# Fitting an antibody to a charged helix of an L29 domain protein

The site on this 50S ribosomal protein L29 domain protein posed a problem of mixed chemistry. Acidic, basic and nonpolar side chains crowded one helical stretch and the loop after it, so a binder had to cover greasy patches without leaving the neighbouring charges unpaired.

Target sequence: MVRSLKMRDVKELEELLSSYRFLKVEINDLKLRELEEQINLKDEIKKRERKIARIDNAIKSLNHKERLVINERYLEGMGRQSWKLISKSLFLSRTRCYELKVSALNKLNKII

Starting antibody Fv: VH: EVQLVESGGGLVQPGGSLRLSCAASGFTISKYAVSWVRQAPGKGLEWVSVIGRNGNTNYADSVKGRFTISRHNSKNTLYLQMNSLRAEDTAVYYCARFRSNSRVWGQGTTVTVSS VL: DIVMTQSPSFLSASVGDRVTITCRASQGVDRSFFAWYQQKPGKAPKLLIYAAFFLASGVPSRFSGSGSGTEFTLTISSLQPEDFATYYCQQITRRLLYTFGQGTKLEIK

The prefixes H: and L: mark the antibody's heavy and light chains, each numbered sequentially, and unprefixed residues belong to the target. Nothing was measured in a laboratory: structures and outcomes alike were computed.

At the start, H:Arg99 formed salt bridges with Asp29 and Glu36, and H:Arg53 with Glu37, though both lay near the like-charged Arg33. L:Phe33 covered Lys31, Leu32 and Leu35. Each design was made from, and compared with, the best design so far.

## H:arginine 53 to phenylalanine, H:serine 100 to proline

With this pair, predicted binding suffered, and no reliable pose emerged. Phenylalanine could not keep the CDR-H2 salt bridge to Glu37, while proline may have constrained CDR-H3 near Val25 and Asp29. Both were dropped.

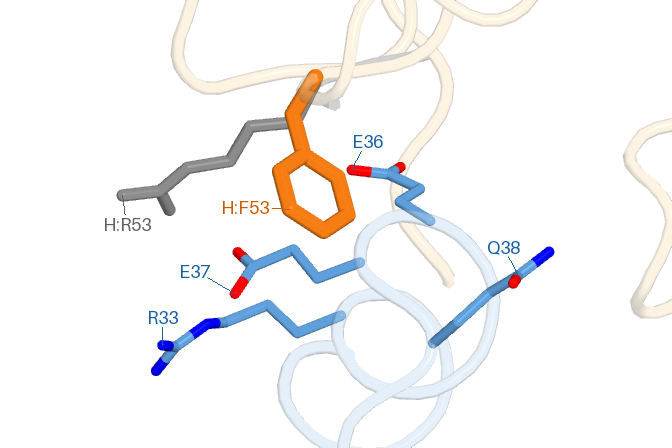
H:arginine 53 to phenylalanine, overlaid on the earlier pose near Arg33, Glu36, Glu37 and Gln38, with the old side chain gray, the new orange and target residues blue. Dashes in these pictures mark polar contacts in a single prediction; the discussion ignores those that don't recur across predictions.

## H:serine 100 to glycine, L:phenylalanine 54 to tyrosine

In this variant, the modelled interaction was strengthened, and both substitutions were kept. H:Gly100 still grazed Val25 and Asp29, L:Tyr54 in CDR-L2 still lay against Lys24, and L:Leu96 left Leu35. These contacts did not explain the gain, although glycine may have eased the loop's fit.

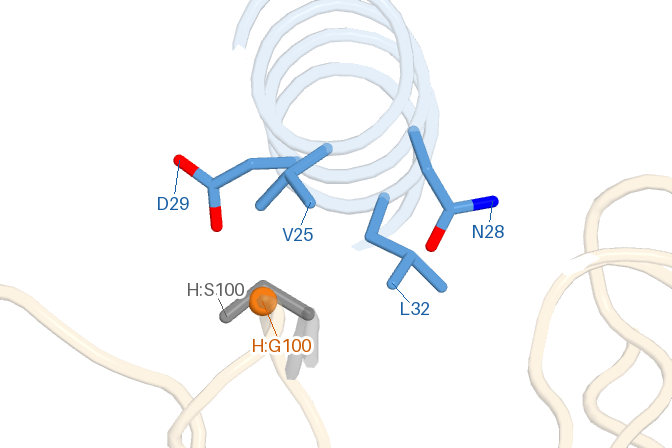
H:serine 100 to glycine, with Val25, Asn28, Asp29 and Leu32.

## H:phenylalanine 98 to tyrosine, L:phenylalanine 34 to leucine

For binding, this pair was predicted to be detrimental. Neither new residue touched the target steadily. However, H:Arg99 lost its Glu36 salt bridge and Leu32 packing, and H:Arg103 its hydrogen bond to Asn28, suggesting an indirect disturbance of CDR-H3.

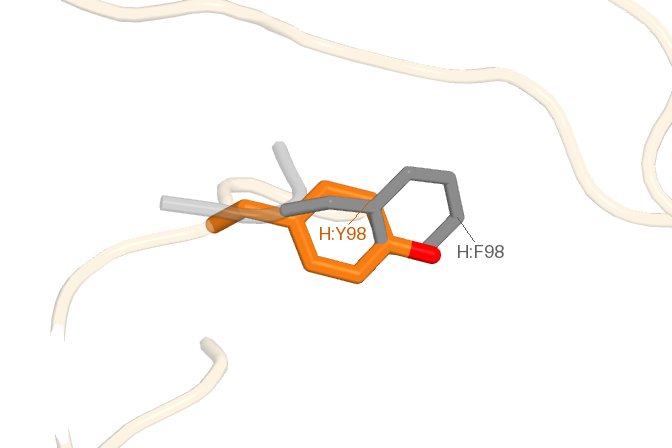
H:phenylalanine 98 to tyrosine, with no target residue close enough to draw.

## H:arginine 53 to leucine, H:asparagine 56 to leucine, H:phenylalanine 98 to glutamine, L:arginine 94 to leucine

Here predicted binding suffered badly, and the pose was uncertain. The set removed the charge facing Glu37, a ring near Leu32 and the arginine resting on Leu35. No single cause could be separated.

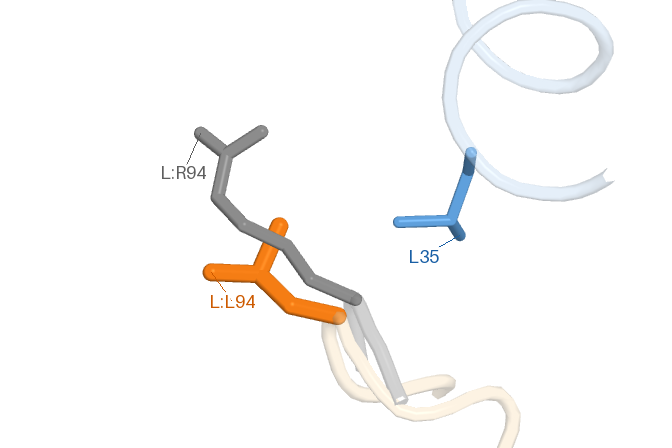
L:arginine 94 to leucine, overlaid on the earlier pose beside Leu35.

## H:alanine 33 to glycine, H:phenylalanine 98 to leucine, L:phenylalanine 34 to leucine, L:leucine 96 to proline

The computed interaction was greatly weakened, leaving no dependable pose. H:Ala33 and L:Leu96 had both pressed against Glu36, so trimming them may have loosened the pocket around it.

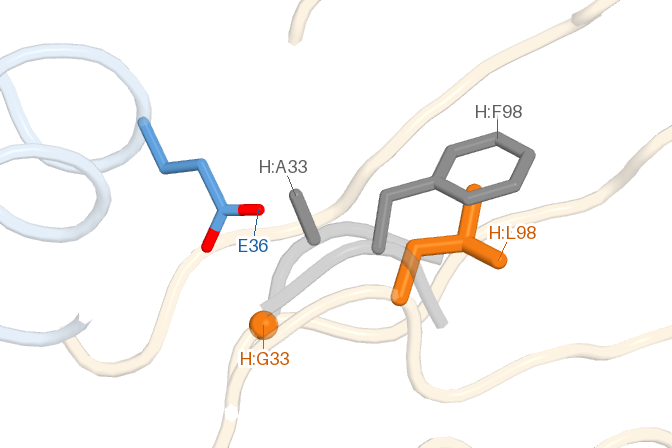
H:alanine 33 to glycine and H:phenylalanine 98 to leucine, with Glu36.

## H:glycine 100 to arginine, L:tyrosine 50 to methionine, L:tyrosine 54 to histidine

These substitutions were predicted to be strongly detrimental, and the antibody could not be placed reliably. The framework residue L:Tyr50 had covered Lys24, Val25 and Asn28 and hydrogen-bonded to the Val25 backbone. Methionine lacked its ring and hydroxyl, and arginine may have crowded H:100.

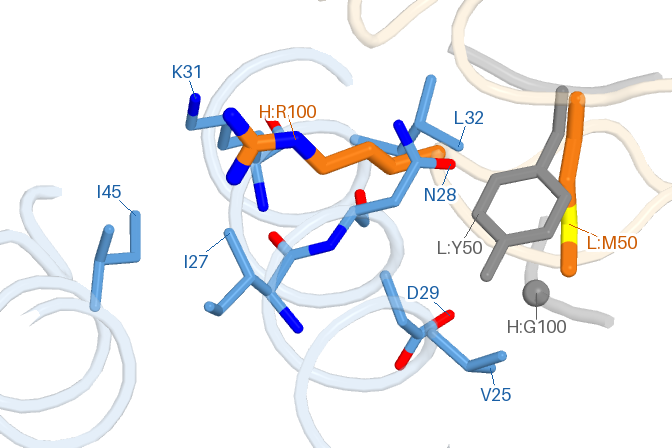
L:tyrosine 50 to methionine and H:glycine 100 to arginine, overlaid on the earlier pose near Val25, Asn28, Asp29 and Leu32.

## H:glycine 52 to proline, H:phenylalanine 98 to tyrosine, L:serine 32 to threonine, L:leucine 96 to valine

Predicted binding improved, and all four were carried forward. The pose shifted: H:Pro52 met Glu37 and Gln38, H:Tyr98 met Glu36, and L:Val96 moved onto Leu35 and Gln38. H:Arg53 gained Ile39 and a backbone-to-backbone hydrogen bond with Glu37.

In exchange, H:Arg99 left Asp29 and Glu36 for Glu37, and L:Thr32 packed against Lys31 without serine's hydrogen bonds. The broader grip on the helix end probably outweighed these losses. H:Tyr98 had earlier belonged to a weaker design, so its value may have depended on context.

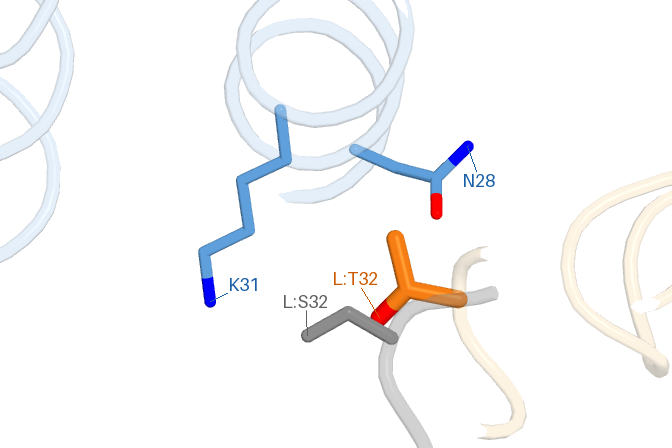
L:serine 32 to threonine, with Asn28 and Lys31.

## H:arginine 99 to methionine, H:glycine 100 to tyrosine, L:isoleucine 92 to valine

In this variant, the modelled interaction was much weakened. Methionine escaped the repulsion from Arg33 but forfeited the Glu37 salt bridge, and the shorter L:Val92 lost Glu36. H:Tyr100 lay against Asp29 and Leu32, perhaps displacing H:Asn101, whose backbone hydrogen bond to Asp29 disappeared.

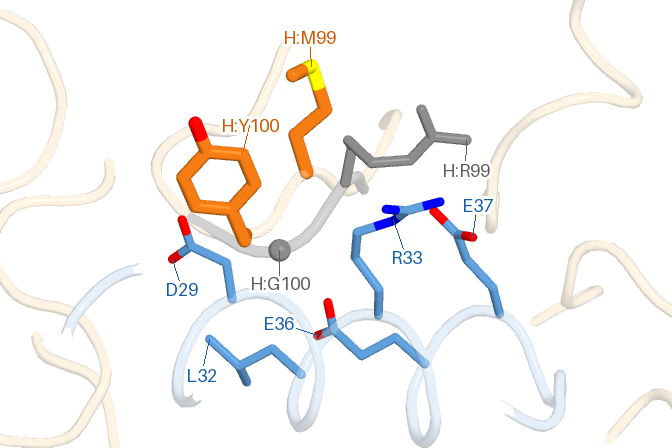
H:glycine 100 to tyrosine and H:arginine 99 to methionine, with Asp29, Leu32, Arg33, Glu36 and Glu37.

## H:valine 34 to methionine, H:asparagine 101 to serine, L:phenylalanine 34 to leucine

For binding, this trio was predicted to be beneficial, and it was retained. H:Ser101 kept the backbone hydrogen bond to Asp29 and added one from its hydroxyl, a good donor for a carboxylate. That was a plausible source of the gain, although the other two, neither in steady contact, could have acted indirectly.

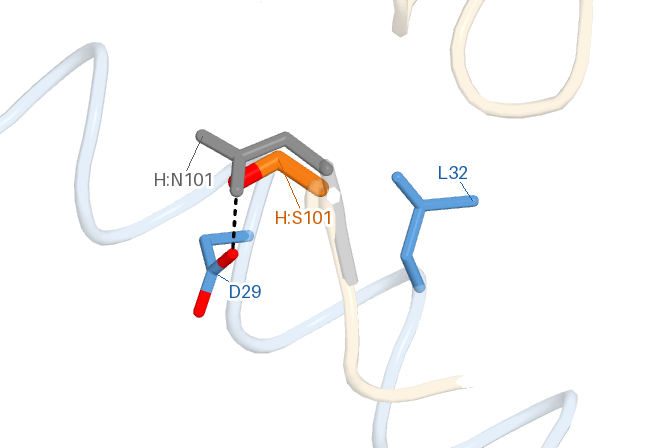
H:asparagine 101 to serine, with Asp29 and Leu32.

## H:glycine 100 to serine, L:tyrosine 54 to phenylalanine, L:valine 96 to leucine, L:leucine 97 to arginine

Predicted binding suffered heavily. H:Ser100 made hydrogen bonds to Asp29, Arg33 and Glu36, and the light-chain positions kept their contacts, but H:Ala33, H:Pro52 and H:Arg99 all lost their packing against Glu37. The new bonds apparently did not compensate.

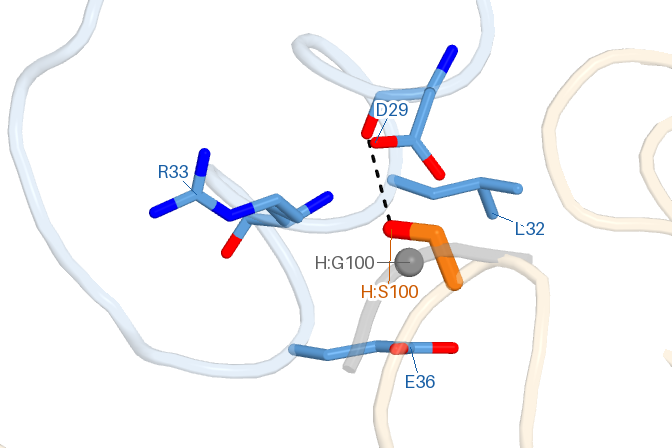
H:glycine 100 to serine, with Asp29, Leu32, Arg33 and Glu36.

## H:tyrosine 98 to phenylalanine, H:serine 101 to alanine, L:phenylalanine 33 to serine, L:arginine 94 to serine

The computed interaction was sharply weakened, with no trustworthy pose. Gone were the hydroxyl bonded to Asp29 and the CDR-L1 ring over Leu32 and Leu35, either of which could have mattered.

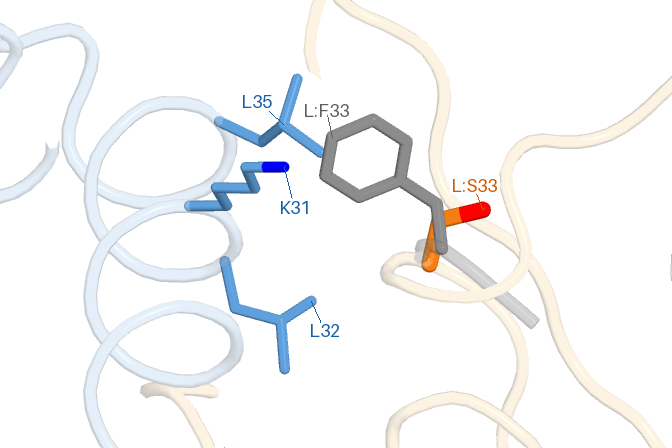
L:phenylalanine 33 to serine, with Lys31, Leu32 and Leu35.

## H:tyrosine 98 to phenylalanine, L:threonine 32 to valine, L:threonine 93 to serine, L:valine 96 to proline

This set was predicted to be very detrimental to binding. L:Val32 gained Leu32, but H:Phe98 only brushed Glu36 and L:Pro96 released Leu35 and Gln38. H:Pro52 and H:Arg53 also lost contacts with Glu37 and Ile39, suggesting that the grip on the helix end had loosened.

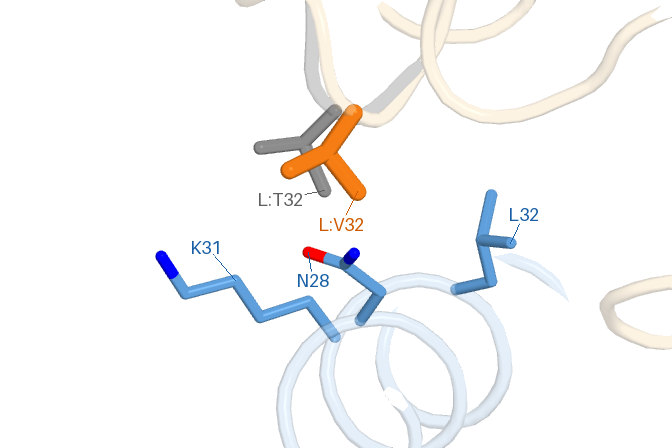
L:threonine 32 to valine, with Asn28, Lys31 and Leu32.

## H:lysine 31 to aspartate, H:serine 102 to glutamate, L:threonine 93 to serine

Predicted binding was essentially unaffected, and the substitutions were not kept. H:31 only skimmed Glu37, L:93 only skimmed Leu35, and H:102 made no steady contact. The added negative charge was probably too peripheral to matter.

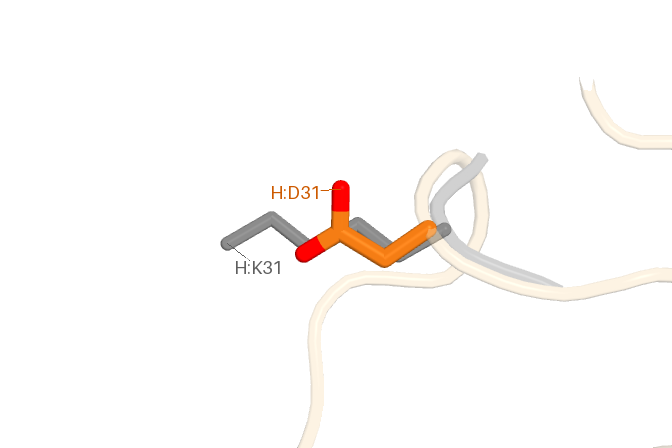
H:lysine 31 to aspartate, with no target residue close enough to draw.

## H:serine 101 to aspartate, L:isoleucine 92 to glycine

In this variant, the modelled interaction was severely weakened and the pose unresolved. Aspartate replaced a donor to Asp29 with a charge likely to repel it, while glycine removed the CDR-L3 side chain covering Leu35 and Glu36.

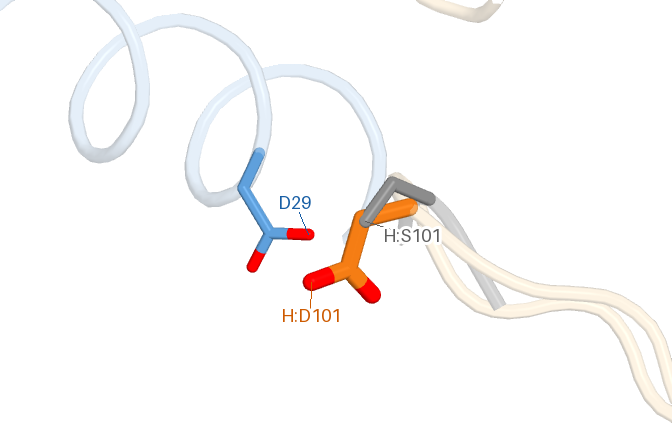
H:serine 101 to aspartate, overlaid on the earlier pose beside Asp29.

## H:arginine 53 to valine, L:tyrosine 50 to lysine, L:tyrosine 54 to aspartate, L:arginine 94 to lysine

For binding, these substitutions were predicted to be roughly neutral, and they were not adopted. H:Val53 kept the backbone bond to Glu37 and the packing on Glu37 and Ile39. Relief from Arg33 may have offset its lost salt bridge. L:Lys50 gave up packing on Asn28 and Leu32, while L:Asp54 hydrogen-bonded to Asn28.

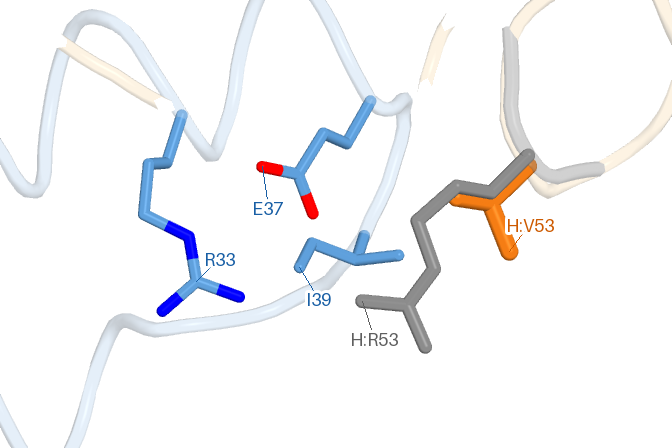
H:arginine 53 to valine, with Arg33, Glu37 and Ile39.

## H:arginine 53 to tyrosine, H:tyrosine 98 to histidine, L:threonine 93 to tyrosine

Predicted binding suffered greatly, and no convincing pose was found. The new rings may have fitted poorly beside Glu37 and Leu35, or histidine may have covered Glu36 less well.

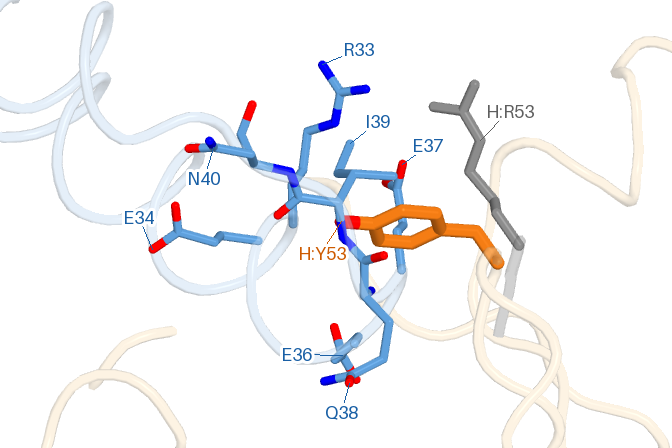
H:arginine 53 to tyrosine, overlaid on the earlier pose near Arg33, Glu37, Gln38 and Ile39.

## What this target asked of a binder

The best design carried H:Met34, H:Pro52, H:Tyr98, H:Gly100, H:Ser101, L:Thr32, L:Leu34, L:Tyr54 and L:Val96. Its predicted binding was far better than the starting antibody's, though its interface was modelled with only moderate confidence.

Final sequence: VH: EVQLVESGGGLVQPGGSLRLSCAASGFTISKYAMSWVRQAPGKGLEWVSVIPRNGNTNYADSVKGRFTISRHNSKNTLYLQMNSLRAEDTAVYYCARYRGSSRVWGQGTTVTVSS VL: DIVMTQSPSFLSASVGDRVTITCRASQGVDRTFLAWYQQKPGKAPKLLIYAAFYLASGVPSRFSGSGSGTEFTLTISSLQPEDFATYYCQQITRRVLYTFGQGTKLEIK

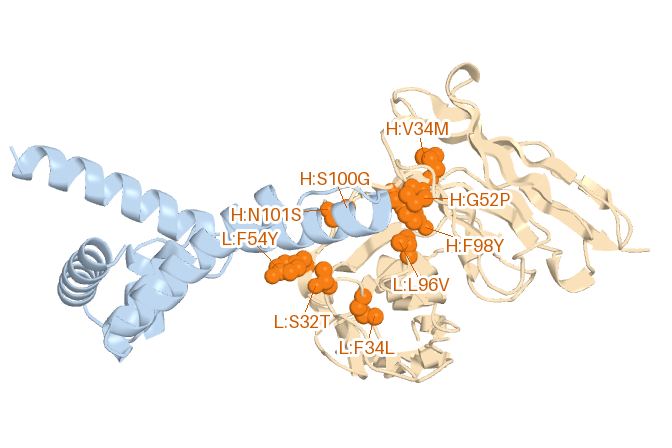
The final complex, with the target pale blue, the binder pale orange and the substituted side chains as orange spheres.

Because substitutions always came in groups, the preferences at single positions remained inferences. The predictions favored a small hydrogen-bond donor at H:101 for Asp29, arginines at H:99 and H:103 for Glu37 and Glu36, and tyrosine at H:98 against Glu36. They also favored nonpolar cover for Leu32 and Leu35 from L:Phe33, L:Ile92 and L:Val96, and a close fit at the helix end from H:Ala33, H:Pro52 and the H:53 backbone.

In the later pose, the charge at H:53 and the rings at L:50 and L:54 appeared replaceable, at least together. The predictions disfavored designs with anything larger than glycine at H:100, an acid facing Asp29, an aromatic ring at H:53, proline at L:96, or smaller side chains over Leu35.